# Nanobody variants against a Hymenobacter STAS/SEC14 domain-containing protein

The target is a STAS/SEC14 domain-containing protein from Hymenobacter.

Target sequence: MRLTYRPDLRILFMRWTRLVSSQEHRTGYLQGLQFAREHQAGHWLVDLRTRGLAEAADFKWILQEFRPQMQQALPGISFRIAYLVTPYHQEVITSRLVAEEKMFRSFIEEKDAYQWLGTPMAEAS

Starting nanobody, numbered sequentially along the chain: EVQLVESGGGLVQPGGSLTLSCAASGSISSFNFLAWYRQAPGKKRELVAEINSLGRALYMDSVKGRFTISRDNAKNSVYLQMNSLRAEDTAVYYCAALKIDEDGRHTAHWGQGTLVTVSS

In silico complex, binder last:
Amino acid sequence: MRLTYRPDLRILFMRWTRLVSSQEHRTGYLQGLQFAREHQAGHWLVDLRTRGLAEAADFKWILQEFRPQMQQALPGISFRIAYLVTPYHQEVITSRLVAEEKMFRSFIEEKDAYQWLGTPMAEAS
Amino acid sequence: EVQLVESGGGLVQPGGSLTLSCAASGSISSFNFLAWYRQAPGKKRELVAEINSLGRALYMDSVKGRFTISRDNAKNSVYLQMNSLRAEDTAVYYCAALKIDEDGRHTAHWGQGTLVTVSS
């Protein structure tokens, strides 16, 4: 997993380049959060194209365990998480995110993710 | 270039079972994902099940617990066991193989499809 920050875009990039264990998945997200604290970054692009989607239990961990940690670590920061996926995964991830549309969205094209992460909240909805 | 050929489709009654097979003309071990898709008349093609190179499977919600995807690398084959079939499972089923590089660039290979009809 690779982390970069683009200050011109104010986007944290989390790129997953291989299959990982549940422990590696958790460690990677916690490393991403520490990196986000350093940059005060609430807008993330999470590239899942090569890794694929998390198993249901690991996704549940993100919503139940990781999200409260984000909110505690970056108080007052509005979060947007753009998942970059292949077309082959988009329907499944959209189904997972239906209750969380304000914070989470999926995209096939990186440029569309940038546009959503950079758009003021009133235009992005 | 790998070619994929589906088989095992047919007419079945509600509650019945079918096994779909997909034979590849070459090695499947290098693909990141092997998958079954389906397309019903007038609907878009949708992912039914996929299996990664570690043998972990992902299913659409409507088939979870009824369908099982599996792979056999030695036979260059992928399978879909379909149990408790319903009328809404009627579709053309497609086998797919996905290769994705570290930069997220992908190549998809598709079979020609096999028809499954669930009718009383």

All structures and binding outcomes are computational predictions, and none has been measured.

## Trial 1

Binder phenylalanine 33, which rests against target Gly52 and His89, is mutated to histidine. Predicted affinity decreases sharply. No reliable binding pose emerges, suggesting that this patch needs the larger, more hydrophobic ring.

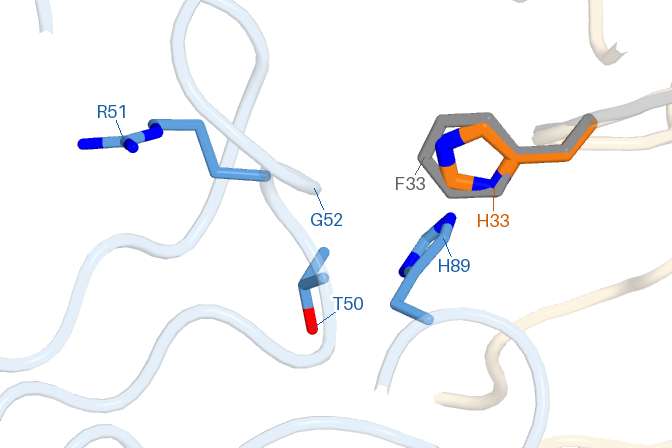
Phenylalanine 33 (gray) to histidine (orange), overlaid on the earlier pose, with target Thr50, Arg51, Gly52 and His89 in blue. Throughout, dashed lines are the polar contacts of just the one model drawn; some don't hold up in repeat predictions, and the text doesn't count them.

## Trial 2

Histidine 106, a binder residue touching target Tyr88, is changed to phenylalanine. The variant is expected to be a weaker binder than the start. Its placement is uncertain, but the loss of histidine's polar ring nitrogens may matter.

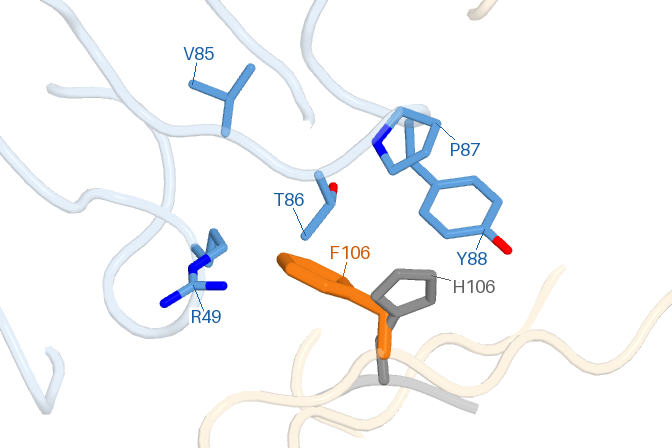
Histidine 106 to phenylalanine, overlaid on the earlier pose near target Thr86, Pro87 and Tyr88.

## Trial 3

In the binder's CDR3 loop, isoleucine 100 contacts target Thr50 and is mutated to valine. Predicted affinity increases, making this the best design so far. Val100 touches both Arg49 and Thr50 of the target. Binder Phe33 also gains contact with target Arg51, and binder Arg56 forms a salt bridge with target Asp58. The smaller side chain may let the surfaces settle closer.

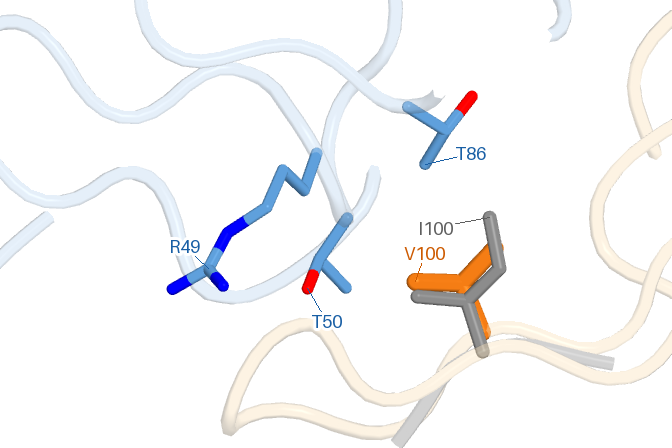
Isoleucine 100 to valine, with target Arg49, Thr50 and Thr86.

## Trial 4

Binder glycine 104, which only grazes target Arg49 and Thr50, is changed to glutamine. Predicted affinity decreases relative to the Val100 design. Gln104 lies against Arg49 and hydrogen-bonds to it, but the backbones of binder Asp101 and Asp103 lose their hydrogen bonds to Thr50 and Arg49. A salt bridge from binder Glu102 to target Arg2 also disappears. Glycine probably permits a loop shape worth more than the new contact.

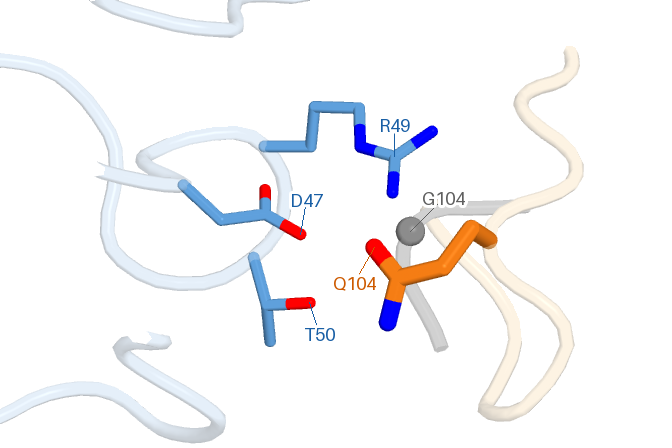
Glycine 104 to glutamine, with target Asp47, Arg49 and Thr50.

## Trial 5

Two binder mutations are combined: phenylalanine 33 to aspartate and leucine 58 to phenylalanine. Phe33 touches target Leu19, Arg51, Gly52 and His89, while Leu58 meets target Glu55. The result is expected to be a much weaker binder, and it has no dependable pose. Placing a charge in the ring's site is a plausible cause, though the two effects cannot be separated.

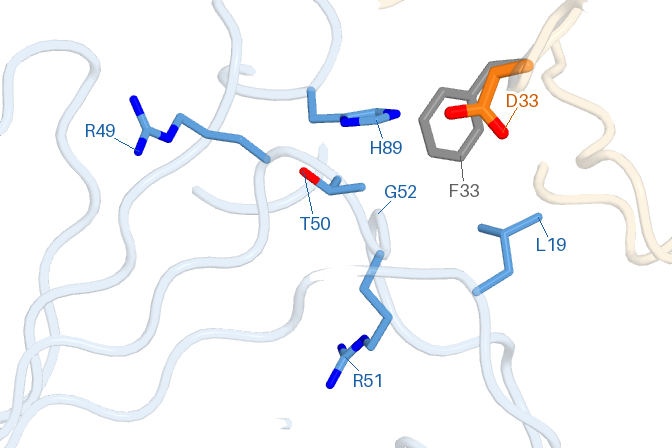
Phenylalanine 33 to aspartate, overlaid on the earlier pose near target Leu19, Arg51, Gly52 and His89.

## Trial 6

This trial changes binder phenylalanine 33 to tyrosine and glycine 104 to tyrosine. Phe33 occupies the same target patch around Gly52 and His89, and Gly104 skims target Arg49 and Thr50. Predicted affinity decreases steeply. The complex cannot be modelled reliably, and the added hydroxyl, the loss of glycine or both could be responsible.

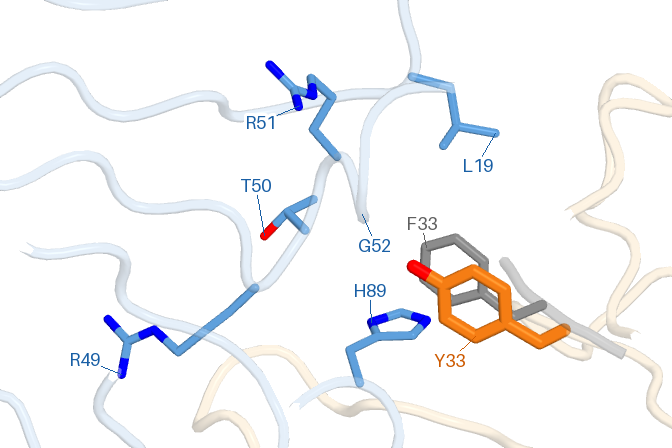
Phenylalanine 33 to tyrosine, with target Leu19, Arg51, Gly52 and His89.

## Trial 7

Binder aspartate 101, whose backbone hydrogen-bonds to target Thr50, is mutated to leucine. Predicted affinity is essentially unchanged, and aspartate stays. Leu101 makes the same bond, which likely explains the tolerance. Elsewhere, binder Val100 gains contact with target Thr86, while binder Asp103 loses its backbone bond to target Arg49.

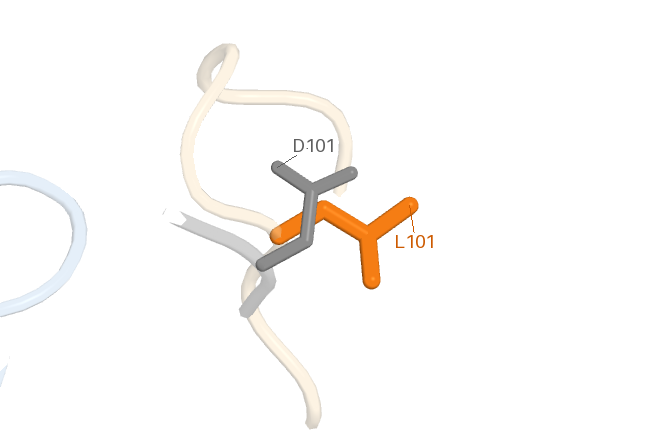
Aspartate 101 to leucine, with no target residue near enough to be drawn.

## Trial 8

In CDR2, binder leucine 58 lies against target Glu55 and is changed to valine. This variant is expected to be a stronger binder and becomes the best design so far. Val58 contacts target Leu53 instead, plausibly a better partner for a hydrophobic side chain than a charged glutamate.

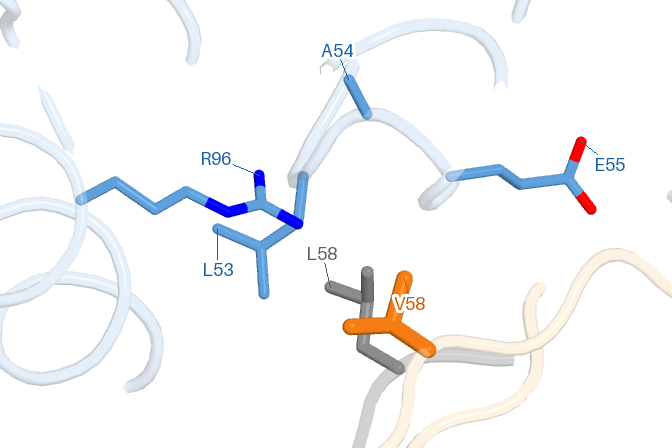
Leucine 58 to valine, with target Leu53, Ala54, Glu55 and Arg96.

## Trial 9

The binder mutations are serine 53 to alanine and alanine 57 to lysine. The old residues make only marginal contact with target Leu19 and Glu55, respectively. Predicted affinity increases, and both mutations are carried forward. Ala53 remains at the fringe of Leu19, while the Lys57 backbone hydrogen-bonds to Glu55. That bond, or a positive charge near an acidic surface, may help, but neither mutation is tested alone.

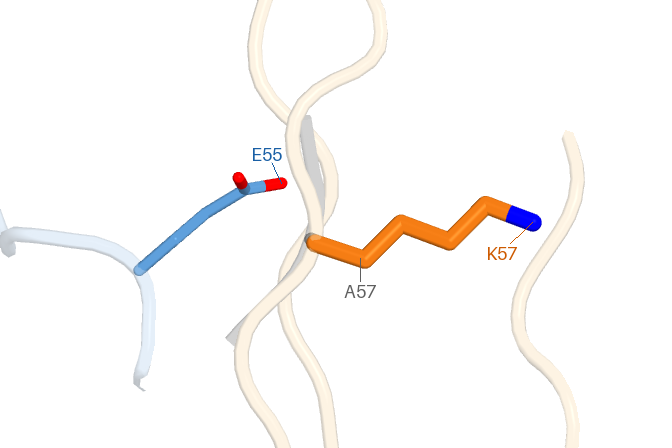
Alanine 57 to lysine, with target Glu55.

## Trial 10

Binder histidine 106, which sits against target Thr86 in the best design so far, is mutated to leucine. A large decrease in predicted affinity follows. Leu106 contacts target Tyr88 instead, and binder Arg56 loses a hydrogen bond to target Ser22. An aliphatic side chain seems a poor substitute for the flat, polar ring.

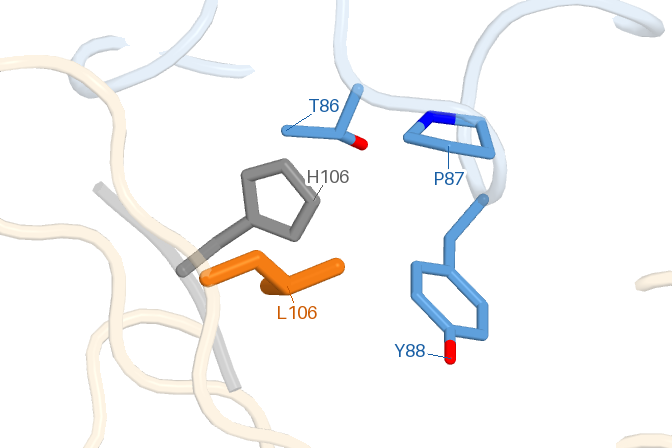
Histidine 106 to leucine, with target Thr86, Pro87 and Tyr88.

## Trial 11

Binder histidine 106, still beside target Thr86, is changed to isoleucine. The variant is expected to be a far weaker binder. Ile106 touches both Thr86 and Tyr88 of the target, but the backbone bond from binder Asp103 to target Arg49 is lost. All three nonpolar replacements fare worse, which suggests that histidine's polarity or shape supports this loop.

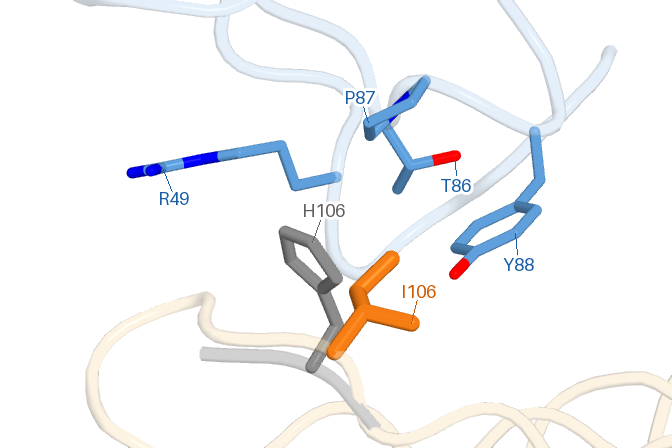
Histidine 106 to isoleucine, with target Arg49, Thr86, Pro87 and Tyr88.

## Trial 12

Binder arginine 56 is changed to histidine, and alanine 97 to tryptophan. Arg56 hydrogen-bonds to target Ser22, lies along Glu55 and forms salt bridges with Glu55 and Asp58, while Ala97 scarcely reaches target Tyr88. Predicted affinity holds roughly steady, so neither mutation is kept. His56 touches target Ser21 and Glu55 without those polar bonds, Trp97 finds no consistent target partner, and binder Val100 gains contact with target Thr86. Either the salt bridges contribute little or the mutations offset each other.

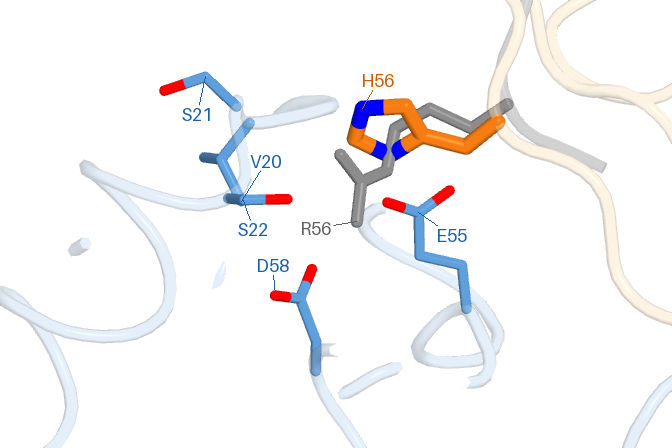
Arginine 56 to histidine, with target Ser21, Ser22, Glu55 and Asp58.

## Trial 13

Glutamate 102 of the binder, in contact with target Thr17, is shortened to aspartate. There is no appreciable change in predicted affinity, and glutamate is retained. Asp102 only brushes target Thr17 and Thr50, and the hydrogen bond from binder Arg56 to target Ser22 disappears. Both affected interactions appear to be minor.

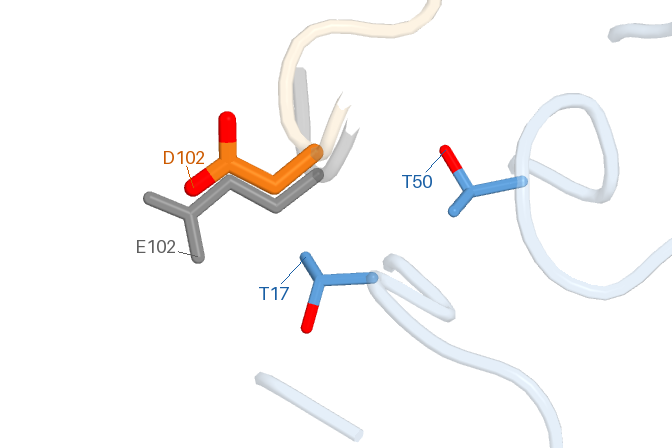
Glutamate 102 to aspartate, with target Thr17 and Thr50.

## Trial 14

Binder alanine 108, in faint contact with target Tyr88, is mutated to phenylalanine. Predicted affinity decreases greatly. Phe108 rests against target Pro87 and Tyr88, so the contacts alone do not explain the loss. One possibility is that the bulky ring disturbs how Tyr88 sits against the binder.

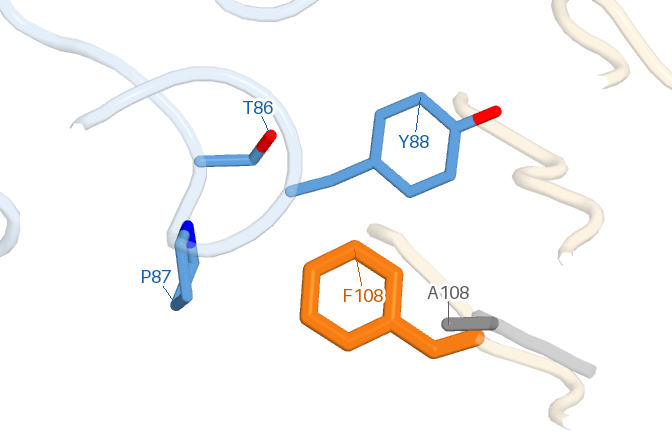
Alanine 108 to phenylalanine, with target Thr86, Pro87 and Tyr88.

## Trial 15

Binder glutamate 50, which touches and hydrogen-bonds to target His89, is changed to tyrosine. This design is expected to be a much weaker binder. No well-defined pose is found, perhaps because a large aromatic ring cannot reproduce the carboxylate's pairing with histidine in the space available.

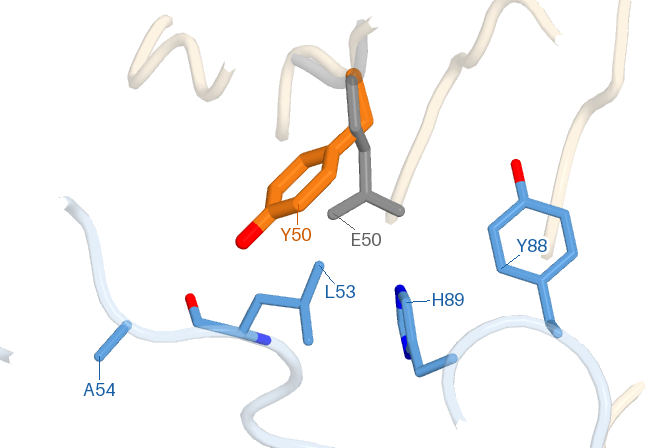
Glutamate 50 to tyrosine, overlaid on the earlier pose near target Leu53, Ala54, Tyr88 and His89.

## Trial 16

Binder leucine 98, which leans on target Tyr88, is mutated to valine. Predicted affinity stays about level, and leucine remains. Val98 still reaches Tyr88, although binder Glu102 loses contact with target Thr17. Either hydrophobic side chain appears adequate here.

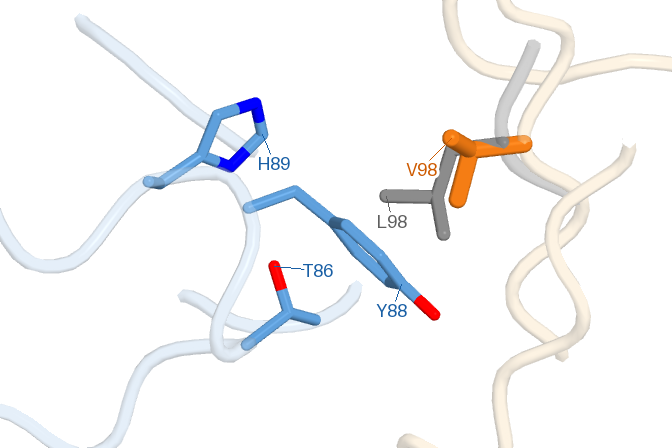
Leucine 98 to valine, with target Thr86, Tyr88 and His89.

## Final design

The best design overall comes from trial 9 and is expected to be a much stronger binder than the start. It carries serine 53 to alanine, alanine 57 to lysine, leucine 58 to valine and isoleucine 100 to valine.

Final sequence: EVQLVESGGGLVQPGGSLTLSCAASGSISSFNFLAWYRQAPGKKRELVAEINALGRKVYMDSVKGRFTISRDNAKNSVYLQMNSLRAEDTAVYYCAALKVDEDGRHTAHWGQGTLVTVSS

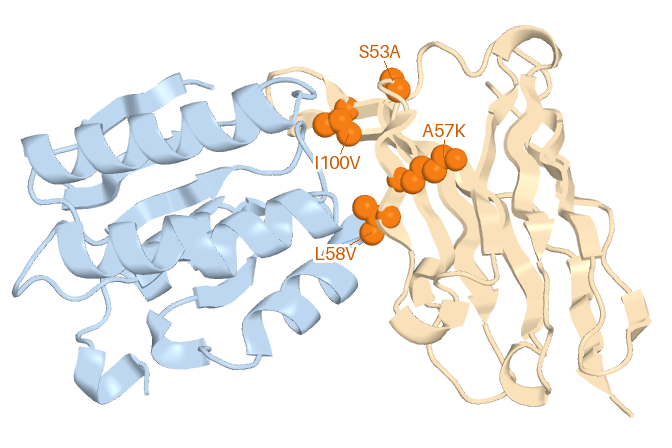
The whole final complex, with the target in pale blue, the binder in pale orange and the side chains that differ from the start as orange spheres.

## What this target wants from a binder

The predictions favor a binder that surrounds target Tyr88 with aromatic and aliphatic side chains, here Tyr37, Ala96, Leu98 and Trp110, with Tyr37 also hydrogen-bonding to its backbone. Neighbouring target His89 is best met by a carboxylate at binder position 50 and a plain phenyl ring at 33.

In CDR3, they favor valine at 100, glycine at 104 and histidine at 106, with the backbone at 101 and 103 bonded to target Thr50 and Arg49. In CDR2, they favor a compact valine at 58 against target Leu53, along with the Ala53 and Lys57 pair. Binder positions 98, 101 and 102 tolerate the substitutions tried.

The changes to avoid, by these predictions, are a more polar residue at 33, a nonpolar one at 106, and added bulk at 50, 104 or 108, even where the larger side chain makes new contacts.